A phenylalanine in a loop of the Xcc1710-like domain-containing protein from Piscirickettsiaceae is the landmark of the site considered here. An arginine lies just before it, and a helix bearing valine, methionine and isoleucine follows. A 74-residue minibinder is designed against this surface.

Target sequence: MKFTEHLNPGVNRIRSYEPNRVRVNQQVISQSCVISQHHLLLDWSVSQLDDLNEQNLSILSDLKPEVLILGTGERQIFPPVTVMQFFIERGISLEVMSNDAACRTYNILTTEDREVVIALIMAPSHD

Starting binder: MNKEEIYAFLGFILKKVLTKYLGNEYLDLEELKDYLSILNKMIEEVEKEDDEDEKKSLKEARDFVKKVYNKVKQ

Structure prediction before any mutation:
Amino acid sequence: MKFTEHLNPGVNRIRSYEPNRVRVNQQVISQSCVISQHHLLLDWSVSQLDDLNEQNLSILSDLKPEVLILGTGERQIFPPVTVMQFFIERGISLEVMSNDAACRTYNILTTEDREVVIALIMAPSHD
Amino acid sequence: MNKEEIYAFLGFILKKVLTKYLGNEYLDLEELKDYLSILNKMIEEVEKEDDEDEKKSLKEARDFVKKVYNKVKQ
Repeated sequence: MKFTEHLNPGVNRIRSYEPNRVRVNQQVISQSCVISQHHLLLDWSVSQLDDLNEQNLSILSDLKPEVLILGTGERQIFPPVTVMQFFIERGISLEVMSNDAACRTYNILTTEDREVVIALIMAPSHD
Repeated sequence: MNKEEIYAFLGFILKKVLTKYLGNEYLDLEELKDYLSILNKMIEEVEKEDDEDEKKSLKEARDFVKKVYNKVKQ
């Protein structure tokens, strides 16, 4: 029994979500980002759904998620067919929803010890 | 039909068609024609609305299913 194993502070938890603002542990993020239990990527250059391409989607698949949760912003927007195809080809389960719902779903699934990656699309902050 | 029903339908048909098409599985031409008929009707209904993302998603799905239909028909 490893009683110290769960004292590792490297596990990412989503503490709160507001429009265009997410708190991951002690860090507040106001830009599009990718979060898993072990990774936090702040340089994911996707500000709208139409920005998705093979290069920035590969960043998500390289984390080898069992489930990818895609937050499309403040409302749910159905993804392009090519995005669906990308994940189907790789055996990754894609779940698409608003950012608020995505954060709640991430917290639920990570409690179940599943390999989950969440990608949150946020609009540029100056508009 | 509300937005949640549209999303559920789009998810259902696109996942089914994509999975079979990518796996080189049998695709029933009459089934594909039925999907196109439903999609065209939904597009006609949503043209009266101001949700451009919804219109785009439906038209993209219709165009994809039509492309698959034409390929299978050959």

Nothing here is measured in a laboratory: every structure and every effect is a computed prediction.

In the starting complex, the binder's Tyr7, Leu10 and Leu14 in helix 1 and Ser57 in helix 3 gather around that phenylalanine, target Phe78. Helix 1 continues along the target helix, while binder Asp51 and Asp53 pair with target Arg75. Each variant is made from, and compared with, the best design so far, called the parent.

## Leu18Phe, Lys56Glu and Phe64Gly

Binder Leu18 rests against target Val81, Met84, Gln85 and Ile88. In helix 3, Lys56 forms a salt bridge with target Asp50, and Phe64 covers target Val81. With the three swaps, predicted affinity is sharply down, and no reliable pose emerges. Crowding at 18, charge repulsion at 56 and loss of the ring at 64 could each contribute.

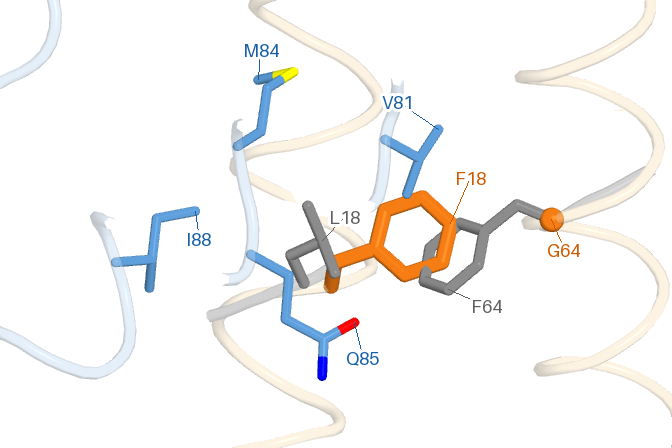
Leu18Phe and Phe64Gly laid onto the parent's pose, with old side chains gray, new ones orange, and target Val81, Met84, Gln85 and Ile88 blue. In every panel, a dashed line is a polar contact in that particular model; some don't hold up in repeat predictions, and the text doesn't count them.

## Leu10Asn, Asp53Tyr and Glu60Arg

Binder Leu10 touches target Phe78, and Asp53 meets target Arg75 and Ile77. Glu60, in helix 3, lies against target Pro80 and Val81 and hydrogen-bonds to the latter's backbone. The direction of predicted binding is steeply downward. The binder cannot be placed with confidence, plausibly because a hydrophobic contact and two interacting carboxylates disappear together.

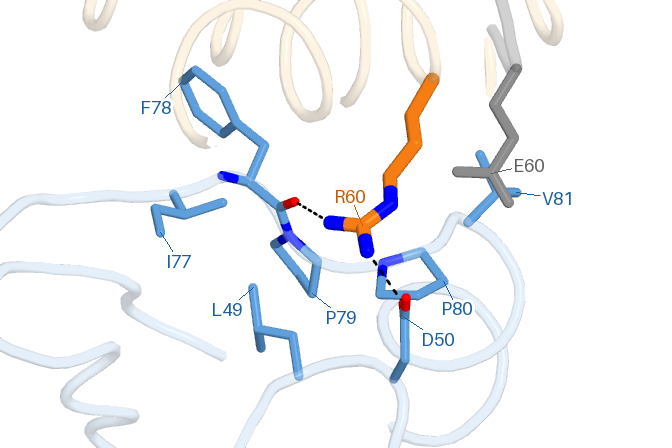
Glu60Arg beside target Asp50 and the stretch from Ile77 to Val81.

## Lys3Ser, Leu10Ile and Glu54Ala

Of these binder residues, only Leu10 has a steady partner, target Phe78; Lys3 in helix 1 and Glu54 in helix 3 have none. According to the structural model, the swaps greatly decrease binding. Ile10 still reaches target Phe78, but Ser57 no longer does, and binder Asp51 and Asp53 lose target Arg75 and Ile77, respectively. Branching close to the backbone at 10 may disturb the fit, although the other swaps cannot be excluded.

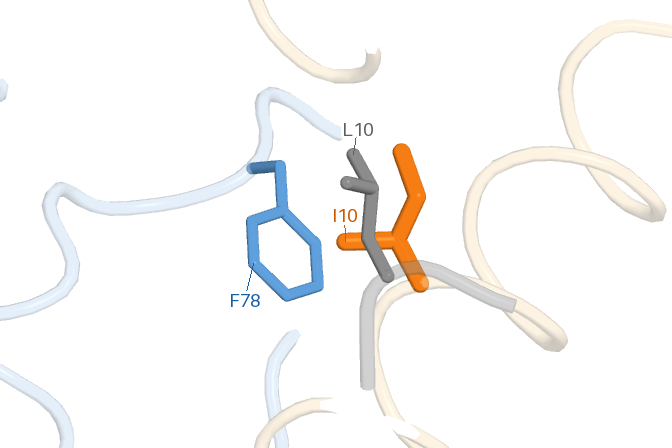
Leu10Ile next to target Phe78.

## Leu14Ile, Leu22Met and Glu60Lys

Binder Leu14 spans target Phe78, Val81 and Met84, Leu22 in helix 1 meets target Gln85 and Ile88, and Glu60 bonds to the backbone of target Val81. Predicted affinity registers a large drop, with no dependable pose. Lysine cannot accept a hydrogen bond as glutamate does, and the two reshaped hydrophobic side chains may also fit less well.

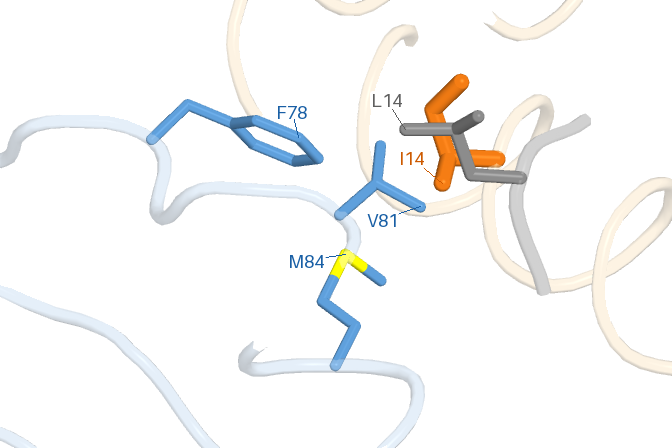
Leu14Ile among target Phe78, Val81 and Met84.

## Tyr7Phe, Leu18Phe and Leu22Lys

Binder Tyr7 lies along target Gln76, Ile77 and Phe78 and hydrogen-bonds to the Gln76 backbone, while Leu18 and Leu22 share target Gln85 and Ile88. In sum, modelled binding moves far downward.

The binder shifts: Phe7 now meets target Phe78, Pro79, Met84 and Val96, and Phe18 moves to target Glu89, which Lys22 only grazes. Binder Lys3 and Ile6 reach target Phe78 as Leu14 leaves it. The swaps appear to undo the original alignment, and the new contacts do not compensate.

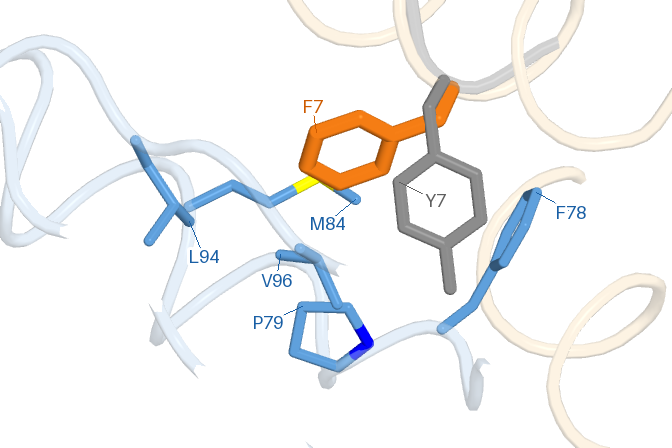
Tyr7Phe, with the parent laid onto the new pose, near target Phe78, Pro79, Met84, Leu94 and Val96.

## Leu22Lys

Here the only change is to binder Leu22, the neighbour of target Gln85 and Ile88. The model indicates that this swap greatly weakens binding, and it yields no trustworthy pose. A charged side chain probably makes a poor cover for target Ile88. This swap alone could account for the preceding variant's decline, though that does not clear its companions.

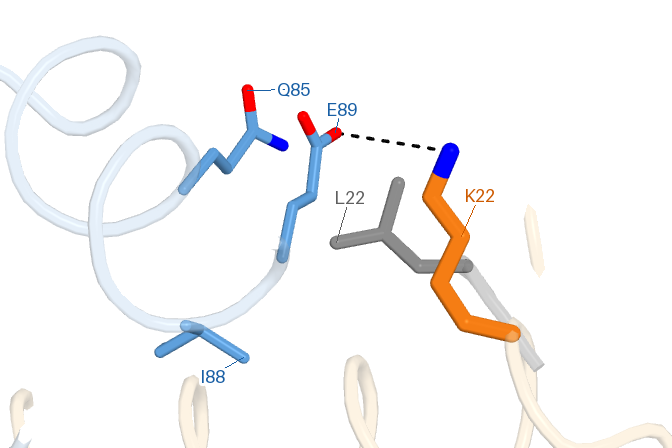
Leu22Lys near target Gln85, Ile88 and Glu89.

## Leu22Ile, Lys56Gln and Ser57Lys

In the parent, Leu22 contacts target Gln85 and Ile88, Lys56 pairs with target Asp50, and Ser57 adjoins target Phe78. Expected affinity is heavily down, and the binder's placement is uncertain. A long, charged lysine may not fit where serine sits, or isoleucine may be the wrong shape at 22; the effects cannot be separated.

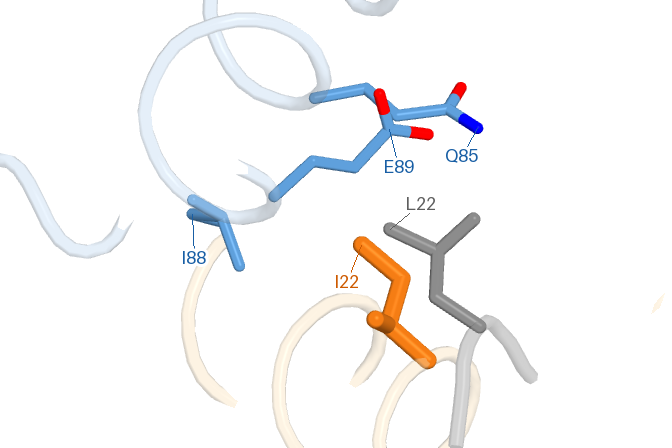
Leu22Ile with target Gln85, Ile88 and Glu89.

## Asn24Gly

Asn24 sits in a binder loop and makes no lasting contact with the target. Predicted binding shows no clear movement in either direction, so the parent is retained. Gly24 has no steady partner either. Binder Glu60 loses its packing against target Pro80 and Val81, which suggests that this packing matters little.

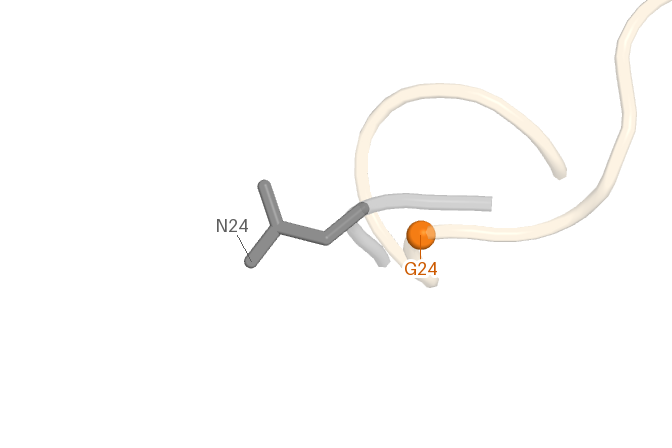
Asn24Gly, with no target residue near enough to draw.

## Phe64Tyr

The ring of binder Phe64 lies on target Val81. According to the model, adding a hydroxyl leaves binding essentially unaffected, and the swap is not carried forward. Tyr64 keeps the same contact, so either aromatic ring seems able to cover the valine.

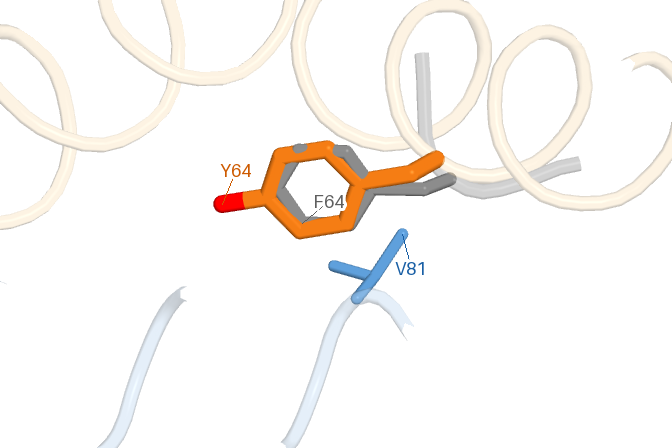
Phe64Tyr against target Val81.

## Leu18Ile, Gly23Lys and Lys56Arg

Binder Leu18 touches target Val81, Met84, Gln85 and Ile88, Gly23 in helix 1 has no steady partner, and Lys56 bridges to target Asp50. Predicted affinity is up, and this variant becomes the parent.

Ile18 keeps only target Gln85 and Ile88, neither Lys23 nor Arg56 holds a steady contact, and Leu22 loses target Gln85. These sparser contacts do not explain the gain. Replacing glycine may stabilize helix 1, but no single swap can be credited.

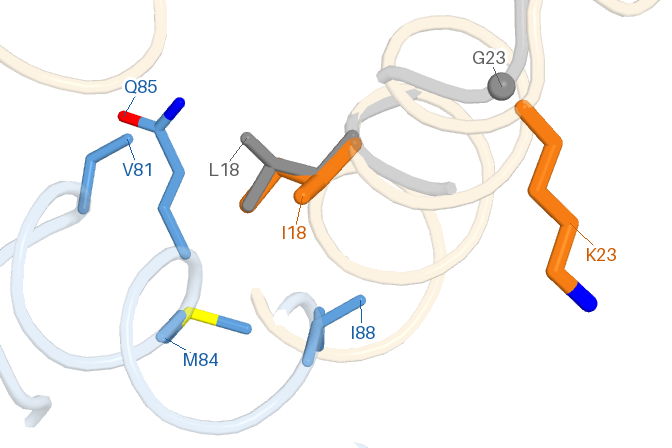
Leu18Ile and Gly23Lys, with target Val81, Met84, Gln85 and Ile88.

## Val65Ile

Binder Val65, in helix 3, has no persistent contact with the target. The direction of computed binding is upward, and Ile65 joins the parent. It makes no steady target contact either, so the benefit is presumably indirect. The extra carbon may improve the binder's own packing next to Phe64.

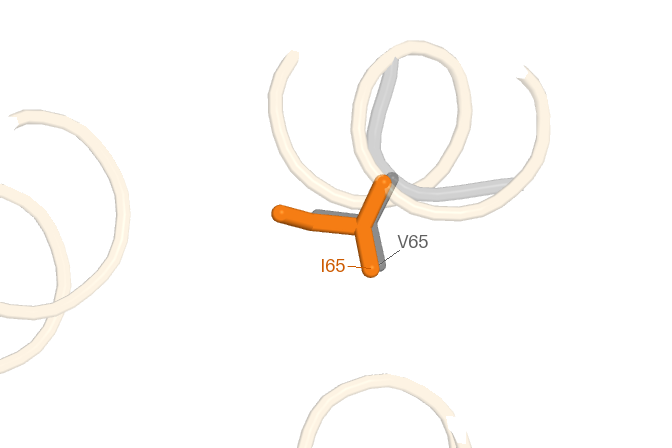
Val65Ile, with no target residue close enough to show.

## Leu10Phe, Ile18Val and Asp51Ser

Binder Leu10 meets target Phe78, Ile18 meets target Gln85 and Ile88, and the loop residue Asp51 pairs with target Arg75. In the structural model, the swaps strongly reduce binding, and the parent stands.

The pose shifts. Phe10 still touches target Phe78, but Val18 retains only target Ile88, Ser51 makes no salt bridge, and Leu14 leaves target Phe78 and Val81. New bonds from binder Lys15 to target Ser93 and Glu95 do not offset this. A bulkier residue at 10 may displace a binder that is now less well anchored elsewhere.

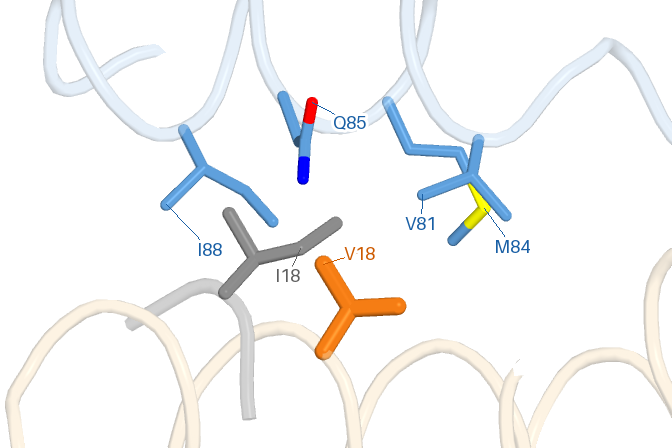
Ile18Val beside target Val81, Met84, Gln85 and Ile88.

## Gly11Leu, Ile18Met and Ser57Trp

Binder Gly11, in helix 1, just brushes target Phe78 and Met84. Ile18 contacts target Gln85 and Ile88, and Ser57 contacts target Phe78. Predicted affinity falls by a wide margin.

Leu11 and Trp57 both reach target Phe78, Trp57 also meets target Ile77, and Met18 adds target Val81 and Met84. However, binder Leu14 loses target Val81, and Asp53 loses target Ile77. Large side chains in place of small ones may prop the surfaces apart even as they make contacts of their own.

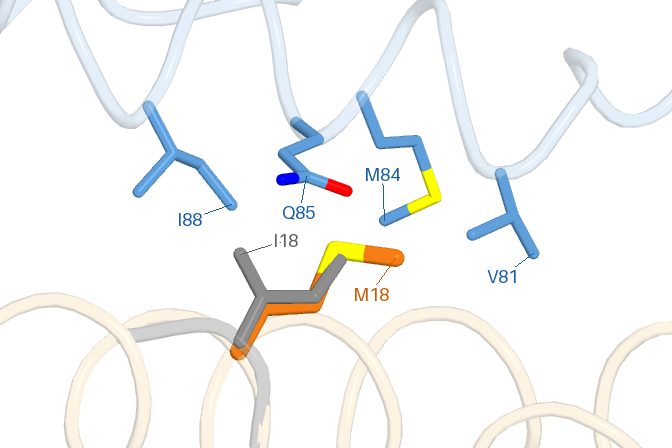
Ile18Met among target Val81, Met84, Gln85 and Ile88.

## Lys73Ala

Binder Lys73, near the end of helix 3, has no regular partner on the target. Overall, modelled binding stays about level, and the swap is not kept. Ala73 also lacks a partner, consistent with a position that contributes little to the interface.

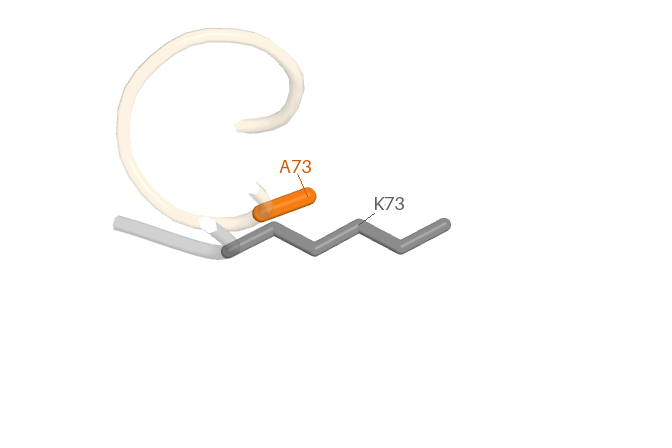
Lys73Ala, with no target residue within drawing range.

## Leu10His, Leu14Val and Arg56His

Binder Leu10 and Leu14 share target Phe78, and Leu14 also reaches target Val81 and Met84. Arg56 only skims target Asp50, Ile77 and Phe78. The model predicts that these swaps markedly decrease binding. His10 stays on target Phe78, Val14 loses it, and His56 has no steady contact. A shorter residue at 14 and a more polar one at 10 probably leave the target's ring poorly covered.

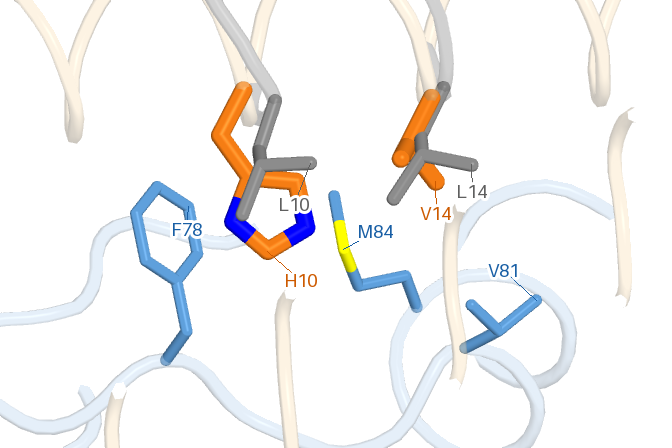
Leu14Val and Leu10His with target Phe78, Val81 and Met84.

## Ser57Leu, Glu60Ser and Phe64Tyr

Along binder helix 3, Ser57 touches target Phe78, Glu60 bonds to the backbone of target Val81, and Phe64 rests on that valine. Computed affinity is far down. Leu57 and Tyr64 keep their partners, but Ser60 makes no steady contact, and Asp53 loses target Ile77. Since Phe64Tyr alone is neutral in the starting design, the lost hydrogen bond and the bulk at 57 are the likelier causes.

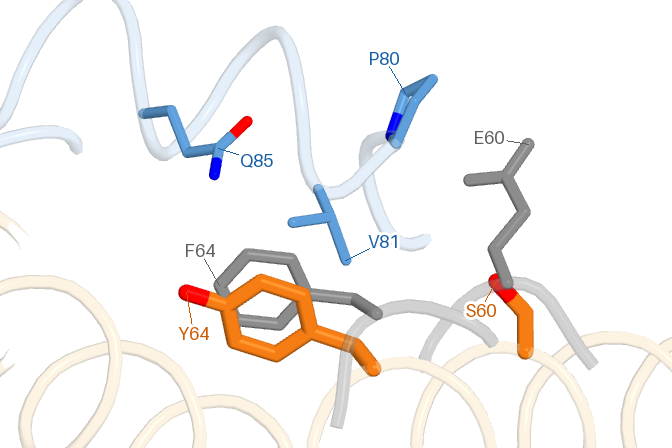
Phe64Tyr and Glu60Ser near target Pro80, Val81 and Gln85.

## Leu14Tyr, Lys15Leu and Phe64Tyr

Binder Leu14 contacts target Phe78, Val81 and Met84, its neighbour Lys15 lightly touches target Met84 and Ile88, and Phe64 covers target Val81. Predicted binding moves downward, and the parent is retained.

Tyr14 and Tyr64 preserve their contacts. Leu15 settles on target Ile88 as Leu22 leaves it, Ser57 loses target Phe78, and binder Lys3 approaches the similarly charged target Arg75. The larger ring at 14 may tilt the binder, though Leu15 could also be responsible.

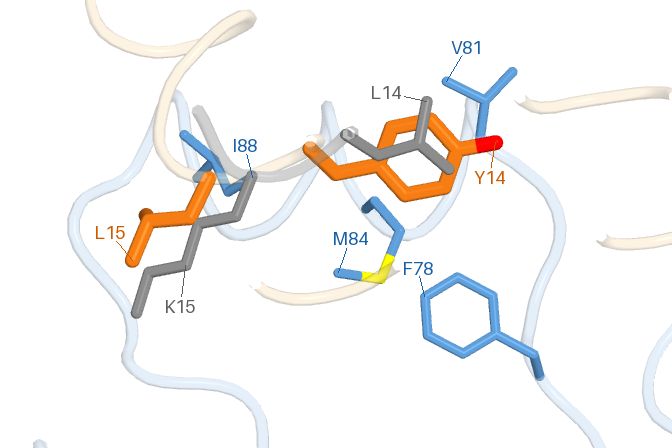
Leu14Tyr and Lys15Leu with target Phe78, Val81, Met84 and Ile88.

## The resulting design

The best design carries Leu18Ile, Gly23Lys, Lys56Arg and Val65Ile. Its predicted binding is far better than that of the starting binder, and its interface is modelled with confidence.

Final binder: MNKEEIYAFLGFILKKVITKYLKNEYLDLEELKDYLSILNKMIEEVEKEDDEDEKRSLKEARDFIKKVYNKVKQ

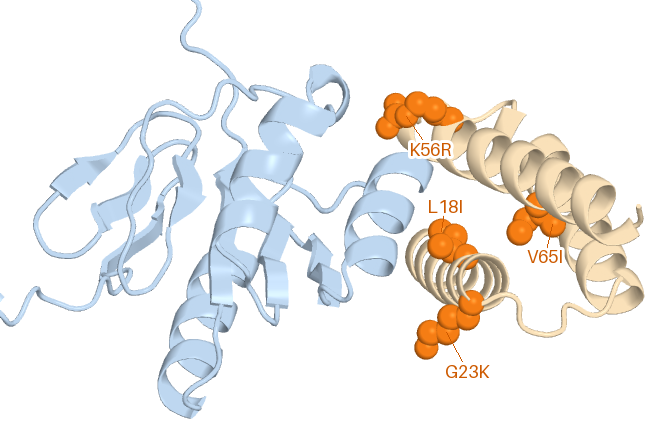
The final complex, with the target pale blue, the binder pale orange, and side chains that differ from the start as orange spheres.

The predictions favor a closely fitted hydrophobic surface around target Phe78, formed by binder Tyr7, Leu10 and Leu14 with small residues at 11 and 57. Along the target helix, they favor aliphatic side chains, Ile18 and Leu22, over target Ile88, and an aromatic ring at 64 over target Val81. Carboxylates complete the interface: binder Asp51 and Asp53 pair with target Arg75, and Glu60 bonds to the backbone of target Val81. A salt bridge to target Asp50 appears dispensable, whereas isoleucine at binder position 65 helps without a steady target contact.

The clearest thing to avoid is lysine at binder position 22. On the weaker evidence of combined swaps, the predictions also disfavor replacing the leucines at 10 and 14, adding bulk at 11 or 57, placing phenylalanine at 18, and removing the acids at 51, 53 or 60.